Mutating a nanobody against a DeoR family transcriptional regulator

The target is a DeoR family transcriptional regulator from the Bacillus cereus group.

Target sequence: MAKLVNSMRFLKALASAEKRLTLKELANEVNVKERMVRIYITEFKEAGLNIKTYPGQHGGIELDEKDLLDFFGINQKESQVD

Starting nanobody, numbered sequentially along the chain: QVQLQESGGGLVQAGGSLRLSCAASGTIELILAMGWYRQAPGKEREFVATILWGGRTYYADSVKGRFTISRDNAKNTVYLQMNSLKPEDTAVYYCAVPALSSSSRSGVDRYWGQGTQVTVSS

Predicted complex (target, then binder):
């Protein structure tokens, strides 16, 4: 139960962000260690969520809302580009 | 486990309005979104509208401007206000709820209501 709740907090933080977030920012938001954030990223990617990671000084982690909707099984056809 | 109770369907003349309701109970803290799909006779089930846990809404192009989805967080209930109804809106409307699950391979279980009939006469 606690692991699943923290996974939900991770997903909510990432989905609500208006910019890329660092591992440290996500860890602080969810109140877990950075190692746990890496585990969540891996597990959601394995489940089919297209979390994007960018290396480097201005990199970070992001999740496009379209990919989140696809993960929920909310089909938006490609012809409905926003 | 999430349980869904739908209501509000019926028969209405073109140009009229209906309001659908879907109340969720059970492990509601794991709900990711609440939304609506519809299926007309002989057609595939299609997306209508959804509201994410943060309040952001999405609509199919065919209903934008006519339908409004909203949520009452205290009652864990989502509403679909359907205005300016057309005969083409005739379908069974299904409440759909994705929720996080540790037992699912995908990490998400999807729950469906039993459906409520909406019939729009010309």
């Amino acid at each position: 139960m606690a692991k699943l709740v923290n996974s939900m907090r991770f997903l909510k933080a990432l989905a609500s962000a208006e910019k890329r977030l660092t591992l440290k920012e996500l860890a602080n938001e969810v109140n877990v260690k950075e190692r746990m954030v890496r585990i969540y990223i891996t597990e959601f990617k394995e489940a089919g969520l297209n979390i994007k990671t960018y290396p480097g000084q201005h990199g970070g982690i992001e999740l496009d809302e379209k990919d989140l909707l696809d993960f929920f099984g909310i089909n938006q056809k490609e012809s409905q580009v926003d | 486990q999430v349980q869904l109770q739908e209501s509000g369907g019926g028969l209405v003349q073109a140009g009229g309005s209906l309001r659908l309701s879907c109340a969720a109970s059970g492990t509601i803290e794991l709900i990711l979104a609440m939304g609506w799909y519809r299926q007309a006779p002989g057609k595939e089930r299609e997306f209508v509208a959804t509201i994410l846990w943060g309040g952001r809404t999405y609509y199919a192009d065919s209903v934008k401007g006519r339908f409004t989805i909203s949520r009452d967080n205290a009652k864990n209930t989502v509403y679909l206000q359907m205005n300016s109804l057309k005969p083409e809106d005739t379908a069974v409307y299904y409440c759909a709820v994705p929720a996080l699950s540790s037992s699912s391979r995908s990490g998400v279980d999807r729950y469906w209501g039993q459906g409520t009939q909406v019939t729009v006469s010309s």

All effects on binding described here are estimated from computed structures, and none has been checked by experiment.

Trial 1. The mutation I31E puts an acid in place of a CDR1 isoleucine that only grazes target M8. Predicted binding is weaker than for the starting design, which remains the running best. The variant has no reliable pose, so the cause is uncertain, though a charge may be unwelcome beside a nonpolar methionine.

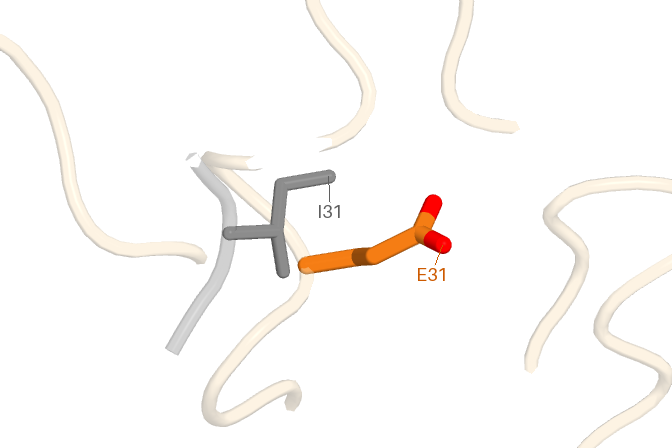
I31E laid onto the earlier pose, with the old side chain gray and the new one orange; target residues, blue in close-ups, are too distant to appear here. In every panel, a dashed line is a polar contact in that particular model; the description keeps to bonds found in a majority of the models.

Trial 2. T50F and R56H both change CDR2, where T50 rests against target I74 and R56 forms a salt bridge with target E65. Predicted binding is essentially unchanged, and neither mutation is kept. F50 still meets I74, while H56 lies against E65 and hydrogen-bonds to it. The salt bridge may be replaceable, although the two mutations could also offset each other.

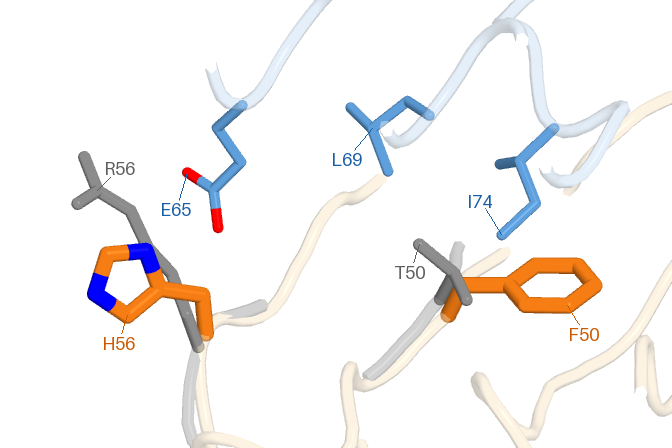
R56H and T50F with target E65, L69 and I74.

Trial 3. E29V changes a CDR1 glutamate that brushes target M8, and P98K changes a CDR3 proline seated against target F72. The modelled interaction gets weaker, and the pair is dropped. No dependable pose emerges. Trading a rigid, nonpolar ring for a flexible, charged chain beside F72 could be costly, but E29V may contribute too.

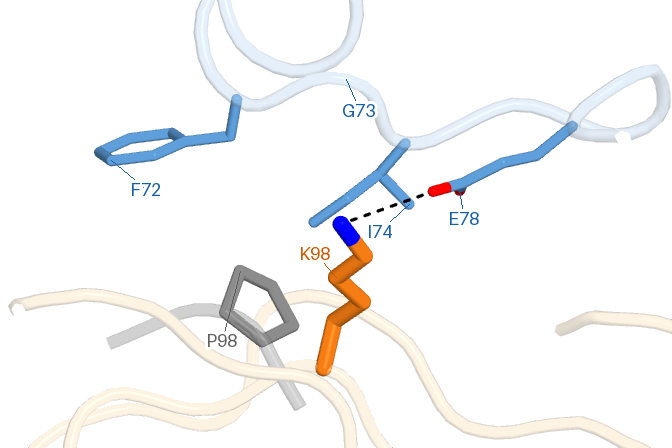
P98K with target F72, G73, I74 and E78.

Trial 4. W53F shrinks a CDR2 residue that touches target M8, L11, K12, A15 and F72, while L100W enlarges a CDR3 residue lying among target L4, S7, M8 and F44. Together they are predicted to weaken binding, so the starting design stays. The variant cannot be placed with confidence. Phenylalanine may cover too little of the first patch, or tryptophan may crowd the second.

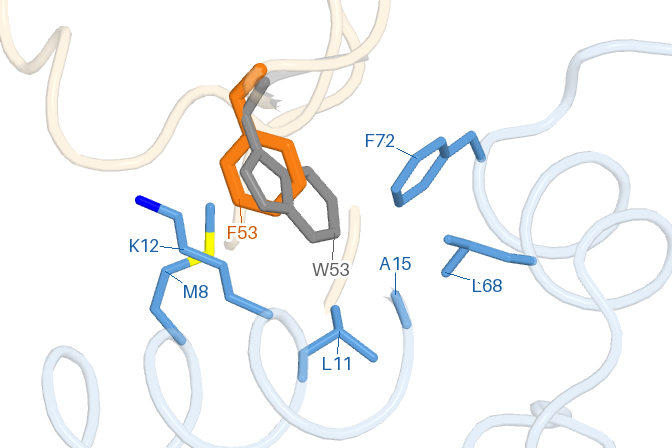
W53F laid onto the earlier pose, with target M8, L11, K12, A15, L68 and F72.

Trial 5. L30W enlarges a CDR1 leucine that contacts target L4. Predicted binding is much stronger, and this becomes the running best. W30 lies against V5 and M8 on the target's N-terminal helix, and the pose shifts. The backbones of binder E29 and I31 gain hydrogen bonds to target K12, which binder L32 now touches as well. In exchange, binder L32 and A33 leave target F72, and binder F47 leaves target I74. The broad indole probably suits this nonpolar helix face and settles CDR1 where its backbone can reach the lysine.

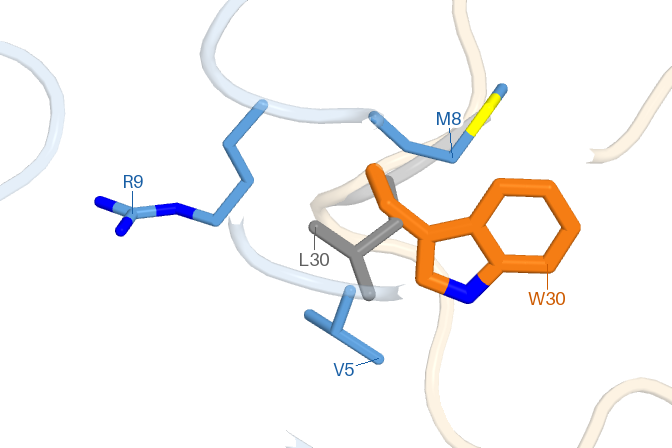
L30W with target V5, M8 and R9, the old binder laid onto the new pose.

Trial 6. Y58R replaces a CDR2 tyrosine that leans on target E65 and L69 and hydrogen-bonds to E65. It comes with S102R, at a CDR3 serine that skims target L4. The modelled interaction gets much weaker than that of the L30W design, and both are discarded. With no trustworthy pose, one can only suggest that arginine replaces the ring poorly against L69 or fits badly near L4.

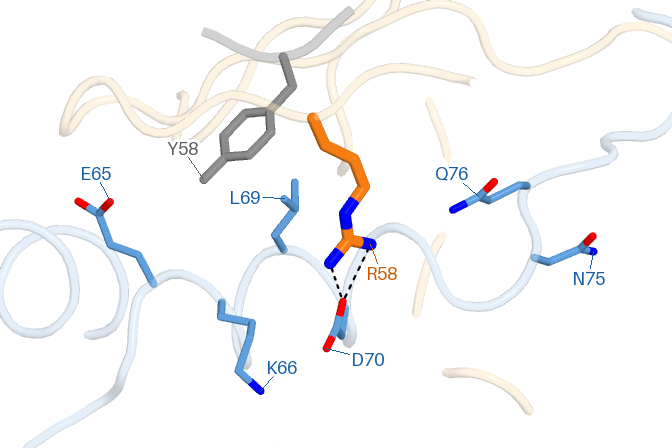
Y58R with target E65, K66, L69, D70, N75 and Q76.

Trial 7. E29L alters the CDR1 residue whose backbone bonds to target K12, and Y58F removes the hydroxyl from the tyrosine that bonds to target E65. The pair is predicted to weaken binding greatly and is not kept. The new contacts are unresolved. Both mutations strip away a polar group, so the loss could reflect less attraction to K12, a missing bond to E65, or both.

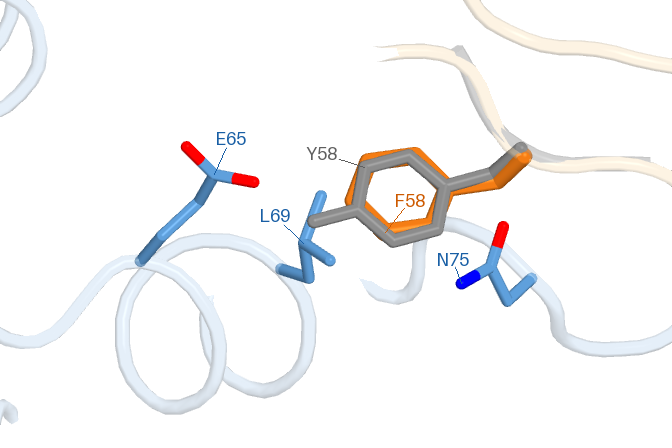
Y58F laid onto the earlier pose, with target E65, L69 and N75.

Trial 8. S102E alone changes the CDR3 serine at the fringe of target L4. Predicted binding is far weaker, so serine stays. There is no convincing pose, and the slight original contact does not explain so large an effect. Since arginine here also accompanied a drop, the loop may need a small or uncharged residue.

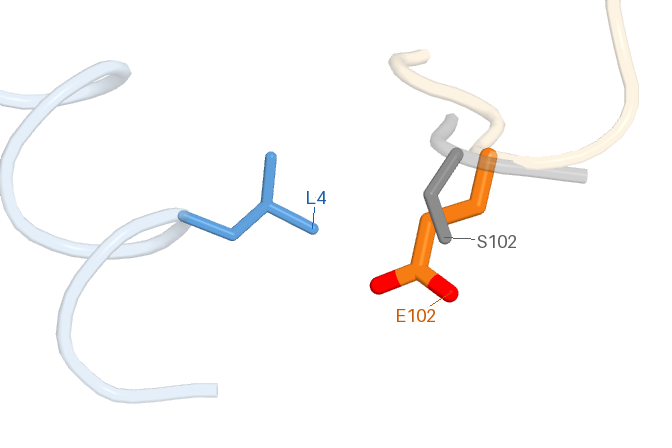
S102E beside target L4.

Trial 9. T50I replaces the threonine against target I74, and Y58F changes the tyrosine against target E65 and L69. The modelled interaction gets much weaker, leaving the running best as it is. The variant finds no reliable placement. Isoleucine seems a reasonable neighbour for I74, and Y58F is shared with trial 7, so suspicion falls on the lost tyrosine hydroxyl, though neither trial isolates it.

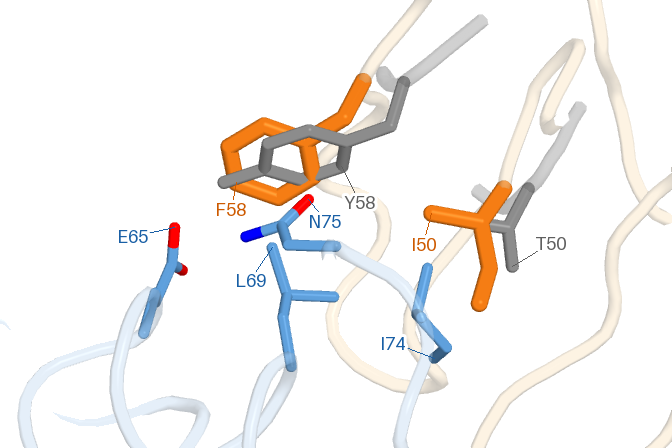
Y58F and T50I with target E65, L69, I74 and N75.

Trial 10. R110E reverses the charge of a CDR3 arginine that hydrogen-bonds to the backbone of target F72 and G73 and forms a salt bridge with target E78. This is predicted to weaken binding sharply, and arginine is retained. Although the new pose is uncertain, the chemistry suggests a cause: glutamate cannot donate hydrogen bonds to backbone carbonyls and would repel E78.

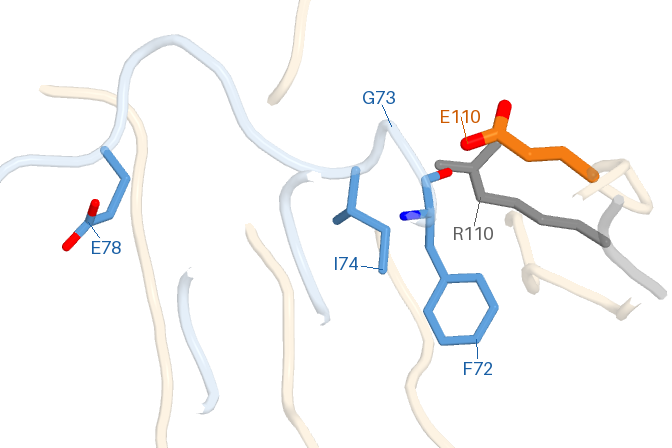
R110E with target F72, G73, I74 and E78.

Trial 11. Y58F, at the contact with target E65 and L69, is now paired with L100K, at a leucine nestled among target S7, M8, F44, F71 and F72. Predicted binding is much weaker, and neither is carried forward. No clear binding mode appears. Burying a lysine in that largely hydrophobic patch is probably expensive, but its effect cannot be separated from that of Y58F.

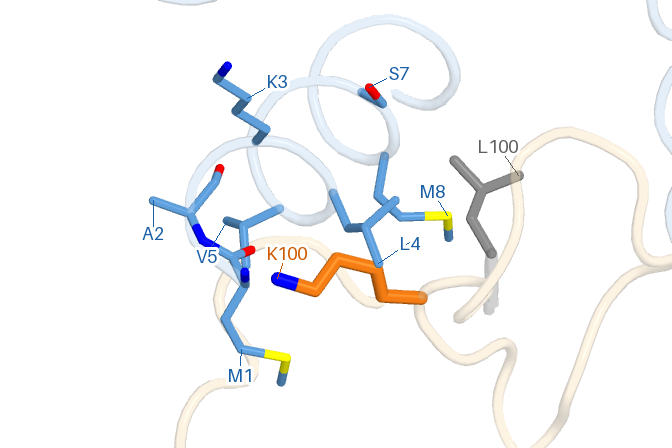
L100K laid onto the earlier pose, with target residues including L4, V5, S7 and M8.

Trial 12. R56Y replaces the CDR2 arginine salt-bridged to target E65, and A99R replaces a CDR3 alanine in marginal contact with target M8 and F72. The modelled interaction gets stronger, so both join L30W in the running best. Y56 lies against target E65, K66 and L69 and makes a backbone hydrogen bond to E65, whereas R99 remains marginal. Binder G54 gains a backbone bond to E65, binder L32 and F47 regain target F72 and I74 respectively, and binder L100 and V108 lose target F71. The tyrosine's wider packing is a plausible reason for the gain, but an indirect contribution from R99 cannot be excluded.

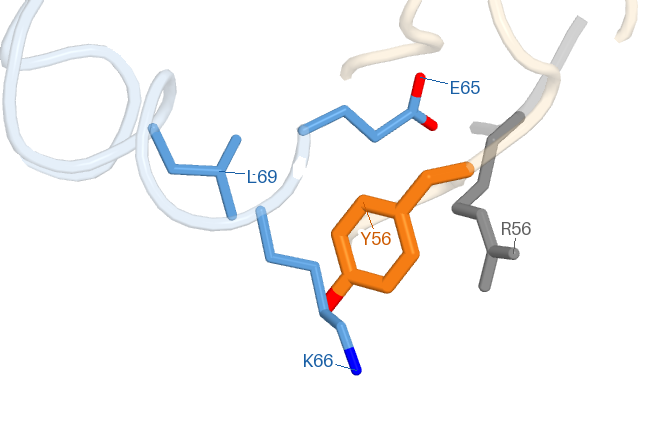
R56Y with target E65, K66 and L69.

Trial 13. Y58S removes the ring of a tyrosine that now rests on target L69 and N75. Predicted binding is far weaker than for the new running best, and the mutation is rejected. S58 touches target Q76 instead, and binder Y56 loses both its backbone bond to target E65 and its contact with target K66. The ring at 58 therefore seems to cover L69 while also keeping its neighbour in position.

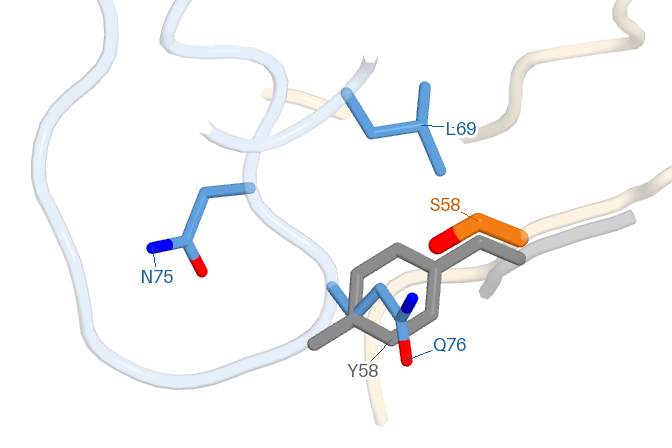
Y58S with target L69, N75 and Q76.

Trial 14. W30L restores leucine where tryptophan covers target V5 and M8, and W53H shrinks the CDR2 tryptophan now lying along target K12. The combination is predicted to weaken binding greatly, so both tryptophans stay. The variant lacks a credible pose. Trial 5 suggests that the reversion accounts for some of the loss, leaving the cost of histidine unknown.

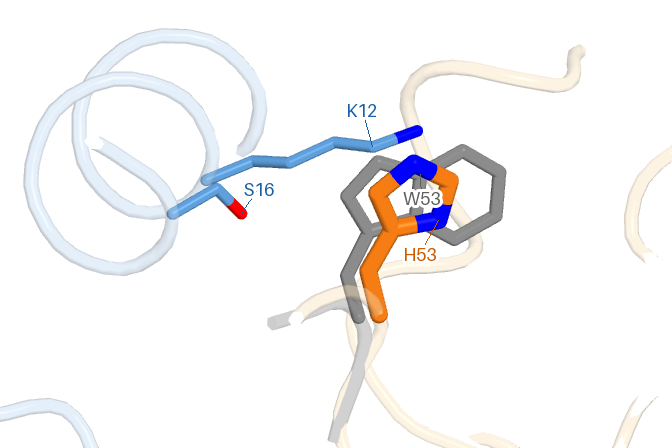
W53H laid onto the earlier pose, with target K12 and S16.

Trial 15. L52K puts a positive charge on a CDR2 position that sits against target E65. The modelled interaction gets much weaker, and leucine is kept. No pose is firm enough to show whether a salt bridge forms. Target L68, L69 and I74 are also nearby, so lysine may pay more for shedding water than it recovers from the acid.

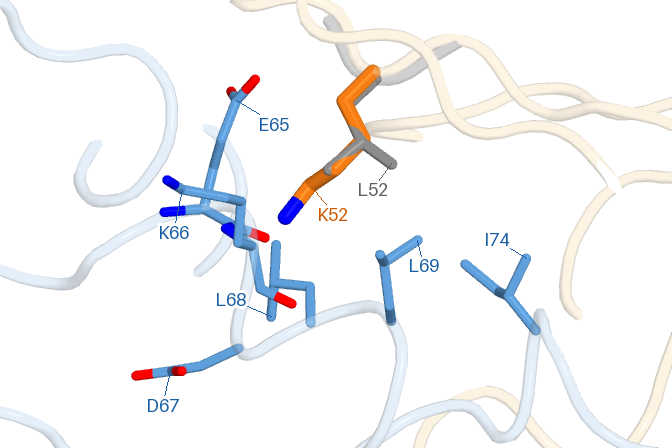
L52K laid onto the earlier pose, with target E65, K66, D67, L68, L69 and I74.

Trial 16. T50D changes the threonine touching target I74, and S101N changes a CDR3 serine that only just reaches target L4. Predicted binding is much weaker, and the running best stands. The variant's contacts cannot be assigned. A carboxylate against isoleucine is a likely liability, though asparagine might also disturb CDR3.

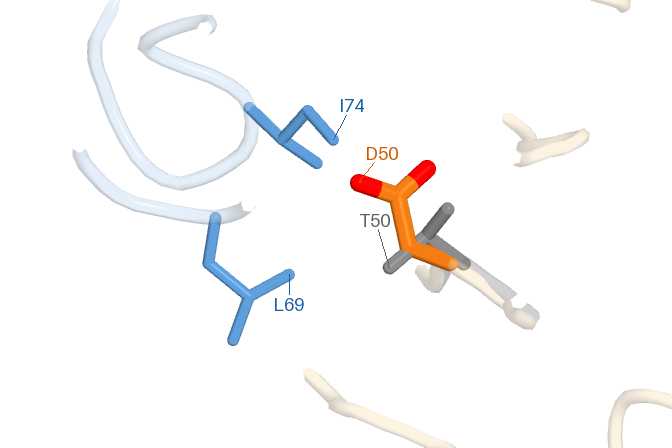
T50D laid onto the earlier pose, with target L69 and I74.

Trial 17. Y58E replaces the ring on target L69 and N75, while R105K changes a CDR3 arginine in glancing contact with target D82. The two are predicted to weaken binding severely and are set aside. E58 still touches L69 and hydrogen-bonds to N75, but it sits close to the like charge of target D70. Elsewhere, binder E29 gains a salt bridge with target R9, and binder A33 meets target F72 and I74. However, the CDR1 backbone bonds to target K12 disappear, as does the contact of binder L32 with target L68. Repulsion and these losses probably outweigh the gains, with the share of R105K unknown.

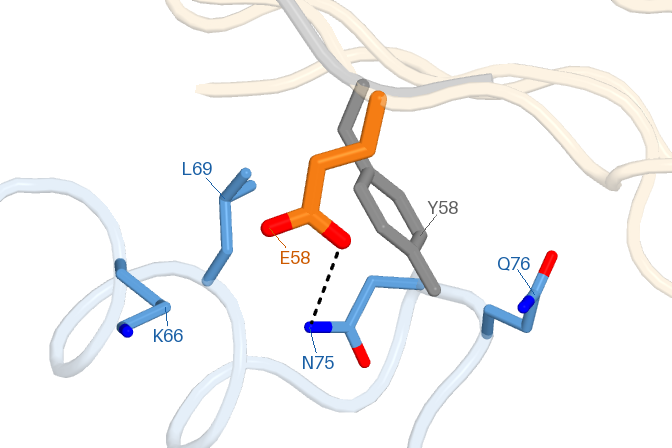
Y58E with target K66, L69, N75 and Q76.

Trial 18. T50N and G55V alter CDR2 at the threonine against target I74 and at a glycine that hardly meets target E65. The modelled interaction gets far weaker, so neither is adopted. The pose is too uncertain to interpret. Asparagine may be too polar for I74, or valine may hinder a turn that glycine allows.

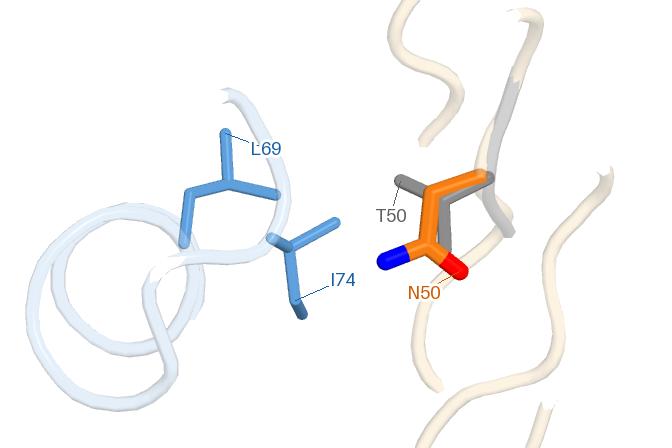
T50N laid onto the earlier pose, with target L69 and I74.

Trial 19. E29M removes the charge from the CDR1 residue whose backbone bonds to target K12. Predicted binding is much weaker, and glutamate stays. No settled pose results, and the backbone bond alone does not explain the loss, since methionine could make it too. Attraction to target R9 and K12 may matter, which would also fit the declines in the pairs containing E29V and E29L.

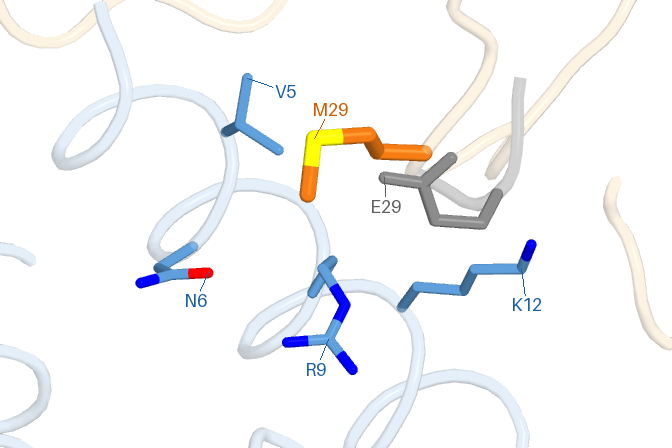
E29M laid onto the earlier pose, with target V5, N6, R9 and K12.

The best design overall comes from trial 12 and carries L30W, R56Y and A99R. Its predicted binding is much stronger than that of the starting nanobody, and its interface is modelled with moderate confidence.

Final sequence: QVQLQESGGGLVQAGGSLRLSCAASGTIEWILAMGWYRQAPGKEREFVATILWGGYTYYADSVKGRFTISRDNAKNTVYLQMNSLKPEDTAVYYCAVPRLSSSSRSGVDRYWGQGTQVTVSS

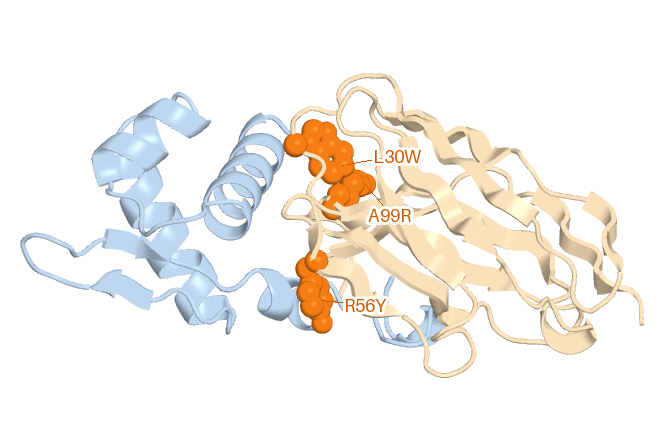
The final complex, with the target pale blue, the binder pale orange and the side chains that differ from the start as orange spheres.

The predictions favor a binder that covers two largely nonpolar areas of this target. At the N-terminal helix, they favor tryptophan at binder position 30 against target V5 and M8, the only gain traced to a single mutation. Binder L32 and L100 span target M8 and F72, while binder W53 and the CDR1 backbone engage target K12, with glutamate preferred at binder position 29.

Along the target stretch from E65 to N75, the favored design has tyrosines at binder positions 56 and 58 over target L69, leucine at 52, and the uncharged binder residues F47, T50 and P98 around target I74. Binder Y37 and R110 hydrogen-bond to the target backbone there.

The single mutations argue against an acid at binder positions 31, 102 or 110, lysine at 52, and loss of the ring at 58 or the acid at 29. With less certainty, the paired mutations warn against charge at 50, 58, 98 or 100 and against removing the Y58 hydroxyl. Overall, the predictions favor aromatic packing on the target's helices with the surrounding backbone hydrogen bonds preserved.